User: The target is the DUF3168 domain-containing protein from Paracoccus: MIPVDAFQTAVRVVLLADPVISQHVAPAHIRVGTLRPAQMPALIIAPTRSEILGRASGGQIVAELRAMMHVWASADDDSNVAQTLGAAAVMALLDAPRGPGFAVDDWERPALVWTEDPGVGGAAHGAIAMRAVIRWKD

The starting antibody Fv, numbered sequentially along each chain, is: VH: QVQLVQSGAEVKKPGASVKVSCKASGYDFIESRSNWMRQAPGQGLEWMGWILPLIQKPKYADKFQGRVTFTLDTSISTAYMELSRLRSDDTAVYYCARIHLADRDRLYWGQGTLVTVSS VL: DVVMTQSPLSLPVTLGQPASISCRSSQSLSYPSQGDNLHWYLQKPGQSPQLLIYKASNRASGVPDRFSGSGSGTDFTLKISRVEAEDVGVYYCMQYKPQTLTFGQGTKLEIK

This is the structural model for those sequences.
């Protein structure tokens, strides 16, 4: 089984431990999800797309993981909260997240793109793309 | 049920080092900060710092910077605190306590480890 | 750094009477969407500290309803409506910012 949950947990722990993110975002609002959050600010890890790439030496399996993370802040927040959170998230994830049950062979530095909110106006929305090549032994 | 079990009491001479262990069960070790505190006889609680498994970079209180080292062994869910160049005023009960990053409502405390530093 | 100041530091109380402990923080402990990160612990003689009240006003599981917490921002109060013999010990207010923990000096409660 591809250790997607372990990878997502590692990403979430990095975000939860960040001092800037922790001051602005409640822990419950740093989560896996697919929808525009009801409460902001929030960091939403979208469902991870996974693809097995093959085998490696030592009986290990190699997979590619692709995930988006979404930064949400309301217009009623202090100015720059969304920008502050987006920058903090990218900086916190410059190095590959680590966790038990997998090793990271390749990590693309996350890139942040700001997008328009398709819902009711007054929210800032950023998207952060993450790509990893991981290996694990089943 | 969260449980933290610390190593036993120690008697040390000035200038020595002590290493206290804290074994955890009943929670996800990698999602929690392991905090260290101490309490000298008749005194209040004093925070020494924390370590987080995934970051591998401990935070030390300024007073202890340079004398304390926190390490982890995640395979056995155990945190370690080593205090070097001991002085008599390091005599205290040393506590580990964990706080979950996602559920920060409470600390879970170990039973404490008495370290006595005497000549 | 956050400085936590408790008052009084010594609190002799007649059994069955109320008790009140004040905690003042040098900085606001209110976080957006997270409430007040001020907590109360009781350390009974020879024991590790035990949580009484979390986030200013919420009783921890198993804590009797004679304990209540109130306040916000920088000023917080722990109240015991009727002190019992088992309430003897040292009471600490505590806060945690993402990077540090700070305790008050402690309030020693004793039965007169």
């Amino acid at each position: 089984m591809i250790p997607v949950d372990a990878f997502q947990t590692a990403v979430r722990v990095v975000l939860l431990a960040d001092p800037v993110i922790s001051q602005h975002v409640a822990p419950a609002h740093i989560r896996v999800g697919t929808l525009r959050p009801a409460q902001m600010p929030a960091l939403i890890i979208a469902p991870t797309r996974s693809e097995i790439l093959g085998r490696a030496s030592g009986g290990q399996i190699v997979a590619e993981l692709r995930a988006m993370m979404h930064v949400w802040a309301s217009a009623d927040d202090d100015s720059n909260v969304a920008q502050t959170l987006g920058a903090a998230a990218v900086m916190a994830l410059l190095d590959a997240p680590r966790g038990p049950g997998f090793a990271v062979d390749d990590w693309e530095r996350p890139a942040l793109v700001w997008t328009e909110d398709p819902g009711v106006g007054g929210a800032a929305h950023g998207a952060i793309a993450m790509r990893a090549v991981i290996r694990w032994k089943d | 049920q969260v449980q933290l079990v610390q190593s036993g009491a120690e008697v040390k001479k000035p200038g020595a080092s002590v290493k206290v262990s804290c074994k955890a069960s009943g929670y996800d070790f990698i999602e929690s900060r392991s905090n260290w505190m101490r309490q000298a006889p008749g005194q209040g609680l004093e925070w020494m710092g924390w370590i987080l498994p995934l970051i591998q970079k401990p935070k030390y209180a300024d007073k202890f910077q340079g004398r304390v080292t926190f390490t982890l062994d995640t395979s056995i869910s155990t945190a370690y605190m080593e205090l070097s160049r001991l002085r008599s005023d390091d005599t205290a009960v040393y506590y580990c306590a964990r706080i979950h990053l996602a559920d920060r409502d409470r600390l879970y405390w170990g039973q404490g480890t008495l370290v006595t530093v005497s000549s | 750094d956050v400085v936590m100041t408790q008052s009084p530091l010594s609190l002799p109380v007649t059994l069955g009477q109320p008790a009140s402990i004040s905690c003042r923080s040098s900085q606001s402990l209110s976080y957006p969407s997270q409430g007040d990160n001020l907590h109360w612990y009781l350390q009974k003689p020879g024991q590790s500290p035990q949580l009484l009240i979390y986030k200013a006003s919420n009783r921890a599981s198993g804590v009797p309803d004679r304990f209540s917490g109130s306040g916000s921002g920088t000023d917080f109060t722990l109240k015991i409506s009727r002190v019992e013999a088992e309430d003897v010990g040292v009471y600490y207010c505590m806060q945690y910012k993402p990077q540090t923990l700070t305790f008050g000096q402690g309030t020693k409660l004793e039965i007169k």

Expert: All structures and outcomes here are a model's predictions, unverified by measurement.

User: Does changing VL serine 33 to alanine and glutamine 34 to arginine improve recognition of the target?

Expert: No, predicted recognition worsens greatly. VL Ser33 only grazes the target, while VL Gln34 hydrogen-bonds to the backbone of target Ser22 and rests against Ala26. The mutant cannot be placed reliably, and neither substitution can be blamed alone.

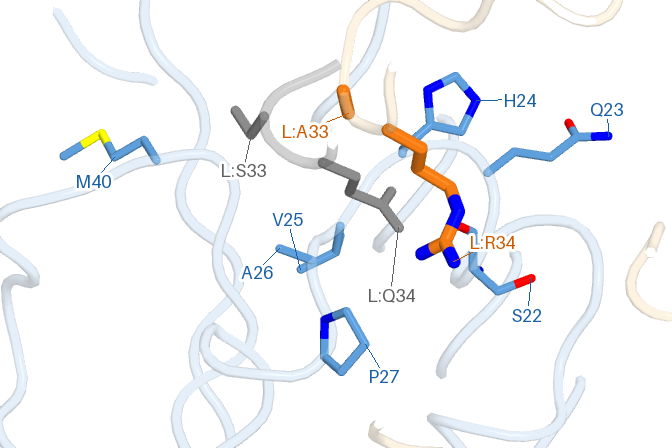
VL serine 33 to alanine and glutamine 34 to arginine, with old side chains gray, new ones orange, and target residues, including Ser22 and Ala26, blue. Each close-up shows one of several predicted models, with close polar atoms joined by dashes; some don't hold up in repeat predictions, and the text doesn't count them.

User: If we changed VH arginine 33 to threonine, leucine 52 to phenylalanine, leucine 54 to threonine and leucine 101 to asparagine, should we expect improvement?

Expert: No, expect a steep decline. VH Arg33 hydrogen-bonds to the backbone of target Ala17, and VH Leu54 and Leu101 cover the target's helical Ala10, Val13, Leu16 and Ala17, with VH Leu52 hardly involved. No dependable complex emerges, perhaps because small polar replacements suit this hydrophobic surface poorly.

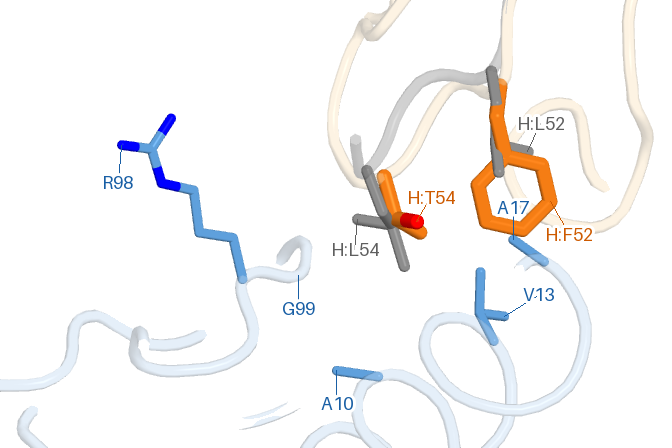
VH leucine 54 to threonine and leucine 52 to phenylalanine, overlaid on the reference pose near target Ala10, Val13 and Ala17.

User: With VH isoleucine 30 to leucine and glutamine 56 to arginine, plus VL proline 32 to leucine and proline 98 to alanine, does the binder become less sticky?

Expert: Yes, it is predicted to be far less sticky. VH Ile30 contacts target Pro100, and VL Pro98 lies against target Ser22 and Gln23; the other two are peripheral. Replacing two prolines might loosen the VL loops, but the mutant's position is too uncertain to tell.

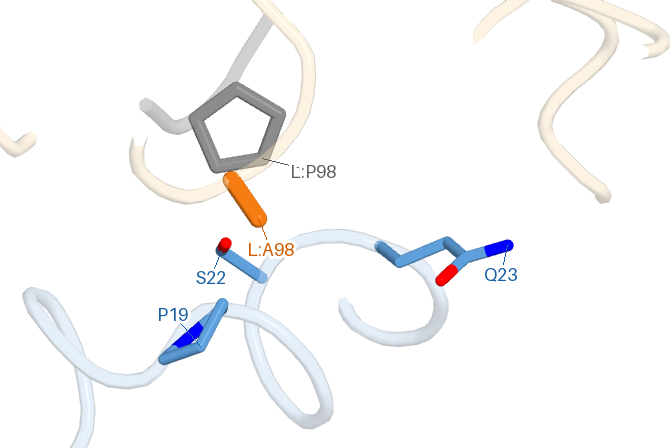
VL proline 98 to alanine, beside target Pro19, Ser22 and Gln23.

User: Tell me if VH leucine 101 to isoleucine with VL tyrosine 31 to glutamate compromises binding.

Expert: Yes, predicted binding is severely compromised, so the starting design remains the reference. VH Leu101 sits on target Leu16 and Ala17, while VL Tyr31 brushes target Gln23. Branching nearer the backbone or the added charge could be responsible, but there is no trustworthy bound structure to check.

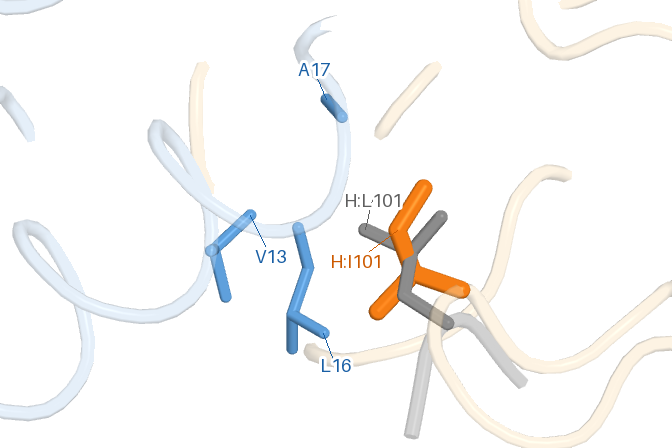
VH leucine 101 to isoleucine, beside target Val13, Leu16 and Ala17.

User: Does VH leucine 54 to phenylalanine, with VL serine 33 to alanine and proline 98 to histidine, confer improved recognition?

Expert: Yes, predicted recognition improves, and this becomes the reference. Where VH Leu54 meets target Ala10 and Val13, the phenylalanine reaches the target's Arg98, Gly99 and Pro100 loop, a plausible surface for a flat ring. VL Ala33 settles against target Ala26, and VL His98 trades the proline's packing for a hydrogen bond to target Gln23. Any of the three could contribute.

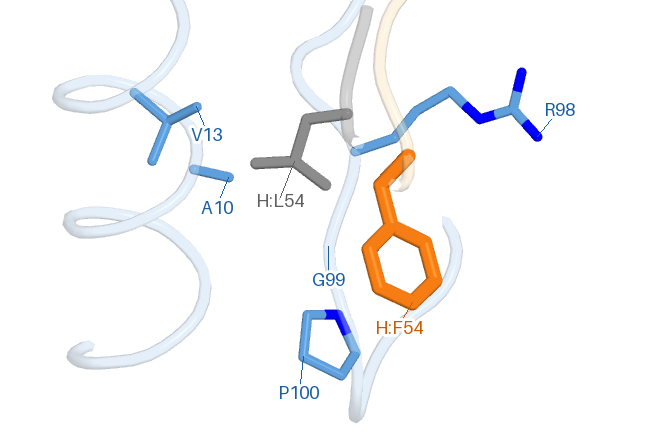
VH leucine 54 to phenylalanine, with target Ala10, Val13, Arg98, Gly99 and Pro100.

User: If we introduced VL glutamine 34 to asparagine, should we expect the binder to improve?

Expert: No, expect a decline. The shorter amide keeps the hydrogen bond to the backbone of target Ser22, and VL Lys97 gains one there. However, VH Ile55 loses its packing against target Val14, as does VL Ala33 against target Ala26, which may outweigh the gain.

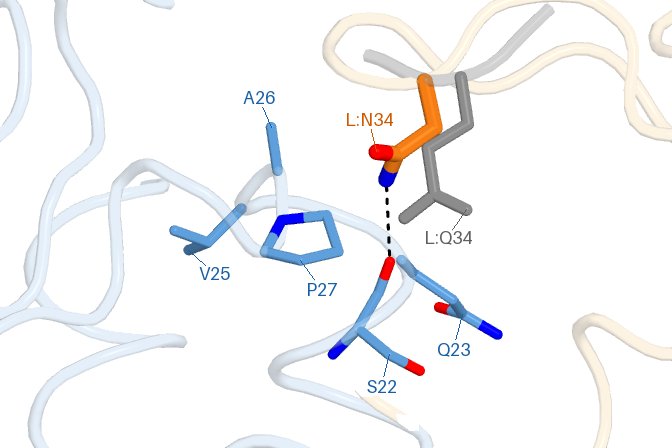
VL glutamine 34 to asparagine, near target Ser22, Gln23 and Ala26.

User: With VH glutamate 31 to tyrosine, does the binder become less sticky?

Expert: Yes, much less sticky in the prediction, so the reference stands. There, VH Glu31 forms a salt bridge with target Arg12 and touches Val13. The mutant finds no convincing placement, possibly because neutral tyrosine leaves that arginine without a charged partner.

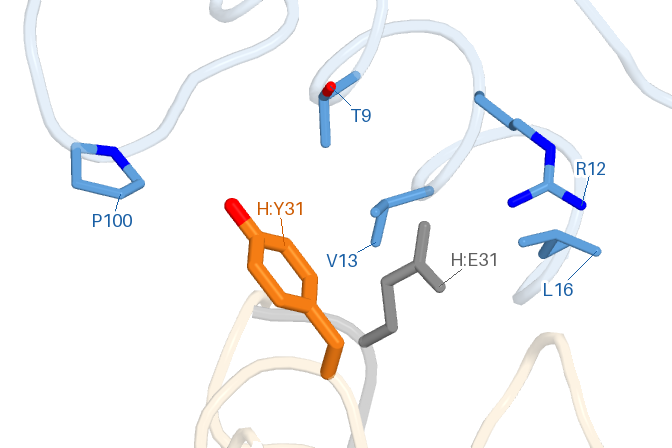
VH glutamate 31 to tyrosine, near target Thr9, Arg12 and Val13.

User: Tell me if combining VH glutamate 31 to tyrosine, isoleucine 99 to methionine and alanine 102 to glutamate with VL glutamine 34 to asparagine compromises binding.

Expert: It doesn't; it strengthens predicted binding and becomes the reference. VH Glu102, replacing a scarcely engaged alanine, takes over the salt bridge to target Arg12 and contacts Leu16 and Pro27. VH Tyr31 lies on target Thr9 and Val13, which VH Phe54 now also reaches. VL Asn34 hydrogen-bonds to the target backbone at Gln23 as well as Ser22, while VH position 99 has no stable contact before or after.

Two substitutions that hurt separately are thus accommodated together. Relocating the acid plausibly frees VH position 31 for a ring, although no mutant isolates that effect.

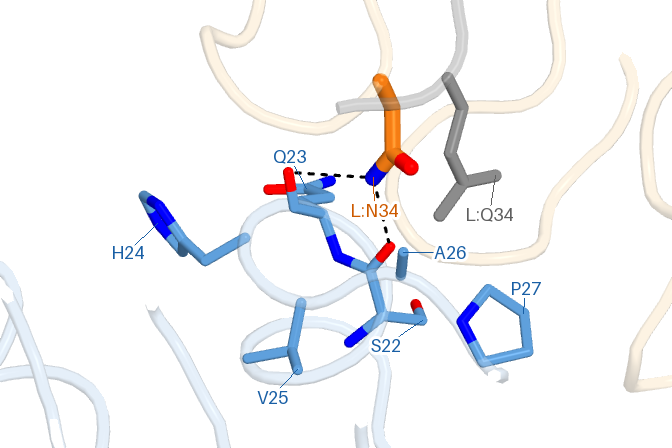
VL glutamine 34 to asparagine, alongside target Ser22 through Pro27.

User: Does VL asparagine 34 to arginine confer improved recognition?

Expert: No, modelled recognition worsens, and asparagine stays. Arginine preserves the hydrogen bond to the backbone of target Ser22, but merely leans on Gln23 instead of bonding to it. A long, charged side chain may fit this stretch less well than a compact amide.

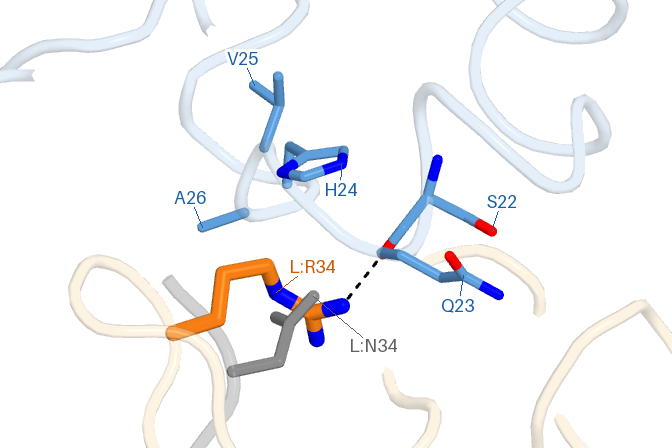
VL asparagine 34 to arginine, near target Ser22 and Gln23.

User: If we introduced VH phenylalanine 54 to glutamate, leucine 101 to methionine and arginine 104 to glutamine, plus VL asparagine 34 to tyrosine, should we expect improvement?

Expert: No, expect a large decline. In the reference, VH Phe54 spans target Thr9, Ala10, Val13, Gly99 and Pro100, VH Leu101 covers target Leu16 and Ala17, and VH Arg104 and VL Asn34 hydrogen-bond to the target backbone. The mutant has no well-defined binding mode. Placing a charge on a largely nonpolar patch is one of several possible causes.

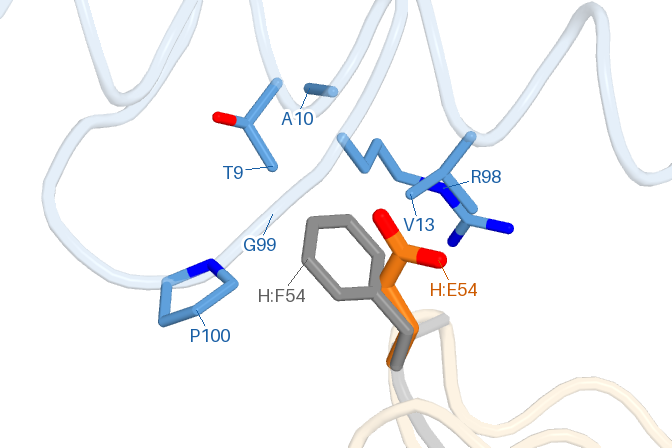
VH phenylalanine 54 to glutamate, overlaid on the reference pose near target Ala10, Val13 and Pro100.

User: With VH leucine 101 to valine and VL alanine 33 to phenylalanine, does the binder become less sticky?

Expert: Yes, it is expected to be far less sticky, leaving the reference unchanged. Valine may fall short of target Leu16 and Ala17, while phenylalanine may crowd target His24 and Ala26, which the alanine just skims. Both ideas are tentative, since the model cannot settle on a complex.

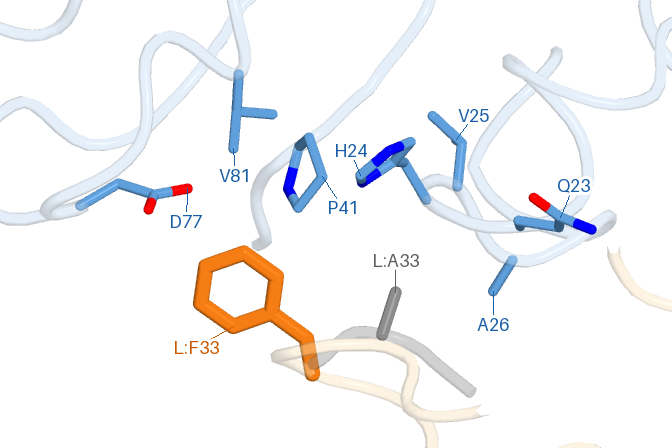
VL alanine 33 to phenylalanine, near target His24, Val25 and Ala26.

User: Tell me if VL tyrosine 31 to serine compromises binding.

Expert: It doesn't; computed binding strengthens, giving a new reference. The tyrosine rests on target Gln23 and His24, whereas serine both touches and hydrogen-bonds to Gln23. VL Asn34 loses its bond to that residue's backbone, but VL Ala33 gains one through its own backbone and contacts target Val25. The smaller side chain probably lets the loop sit more snugly.

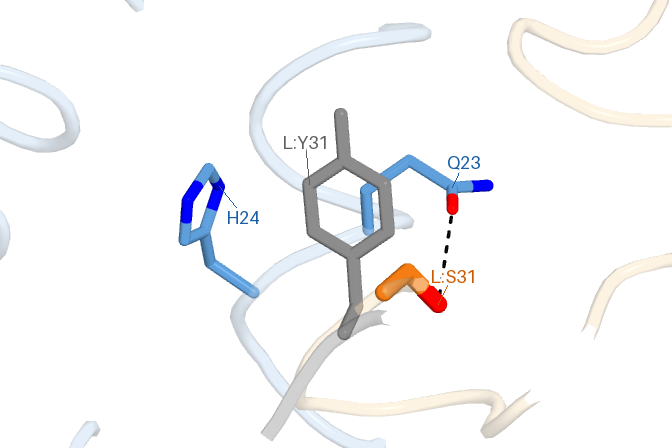
VL tyrosine 31 to serine, beside target Gln23 and His24.

User: Do VH isoleucine 55 to threonine and leucine 101 to methionine, with VL glutamine 99 to valine, confer improved recognition?

Expert: No, predicted recognition worsens sharply, so none is kept. VH position 55 remains marginal, and VH Met101 adds target Val13 to the leucine's contacts. VL Val99 still meets target Pro19 but loses the glutamine's hydrogen bond to Ser22. VH Arg104 also lets go of target Ser22, and VL Ser31 loses its bond to target Gln23. The damage may therefore lie in this polar network.

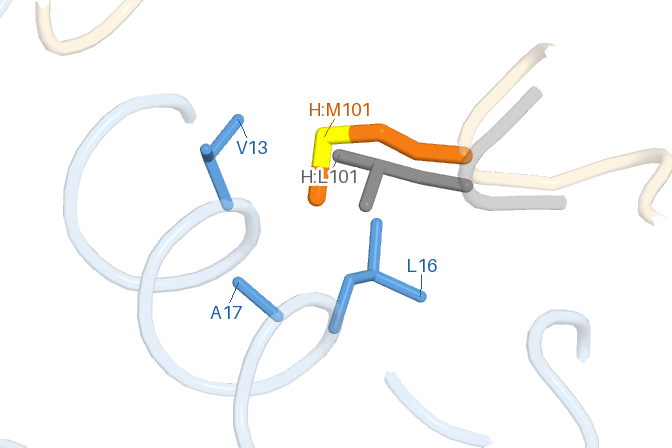
VH leucine 101 to methionine, beside target Val13, Leu16 and Ala17.

User: If we introduced VH isoleucine 55 to leucine and VL asparagine 37 to methionine, should we expect improvement?

Expert: Yes, improvement is expected, and both are kept. VH Leu55 nestles against target Val13, which the isoleucine hardly reaches. VL Met37 gives up the asparagine's hydrogen bond to target Gln23, but VL Ser31 gains one to that residue's backbone, and VH Arg104 contacts target Pro27. Better coverage of the helix may help, though the two effects cannot be separated.

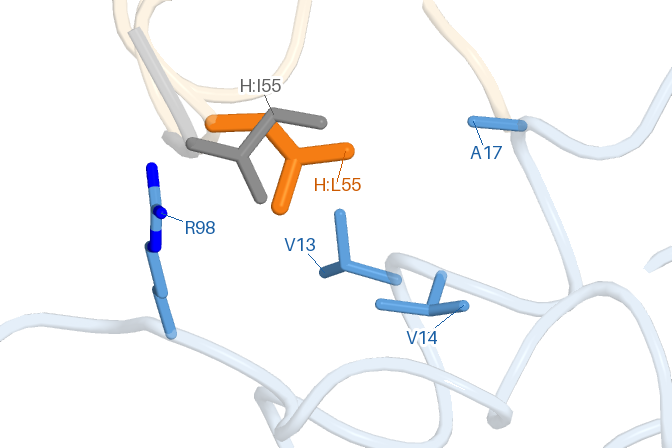
VH isoleucine 55 to leucine, near target Val13, Val14 and Arg98.

User: Which design is best overall?

Expert: This last mutant, which has a confidently modelled interface and is predicted to be far better than the start: VH: QVQLVQSGAEVKKPGASVKVSCKASGYDFIYSRSNWMRQAPGQGLEWMGWILPFLQKPKYADKFQGRVTFTLDTSISTAYMELSRLRSDDTAVYYCARMHLEDRDRLYWGQGTLVTVSS VL: DVVMTQSPLSLPVTLGQPASISCRSSQSLSSPANGDMLHWYLQKPGQSPQLLIYKASNRASGVPDRFSGSGSGTDFTLKISRVEAEDVGVYYCMQYKHQTLTFGQGTKLEIK

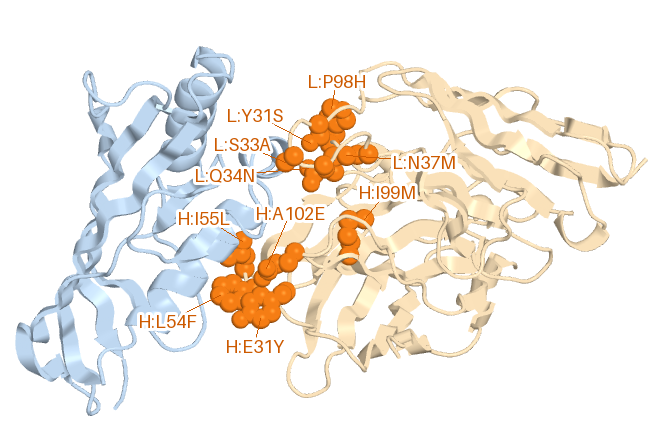
The whole final complex, with the target pale blue, the binder pale orange and side chains that differ from the start as orange spheres.

User: What does this target want from a binder?

Expert: The predictions favor hydrophobic coverage of the target helix from Thr9 to Ala17, using aromatic VH Tyr31 and Phe54 and aliphatic VH Leu55 and Leu101, with an acid, VH Glu102, paired to target Arg12. They also favor hydrogen bonds to the target backbone: VH Arg33 and VL Gln99 at Ala17, VH Arg104 and VL Asn34 at Ser22, and the small VL Ser31 and Ala33 at Gln23.

They disfavor arginine at VL position 34, removing the acid facing target Arg12 without supplying another, and combinations that put polar residues at VH position 54 or strip hydrogen bonds from target Ser22. Keeping VH Leu101 looks prudent too: every mutant replacing it fares far worse in the model, although each also carries other substitutions.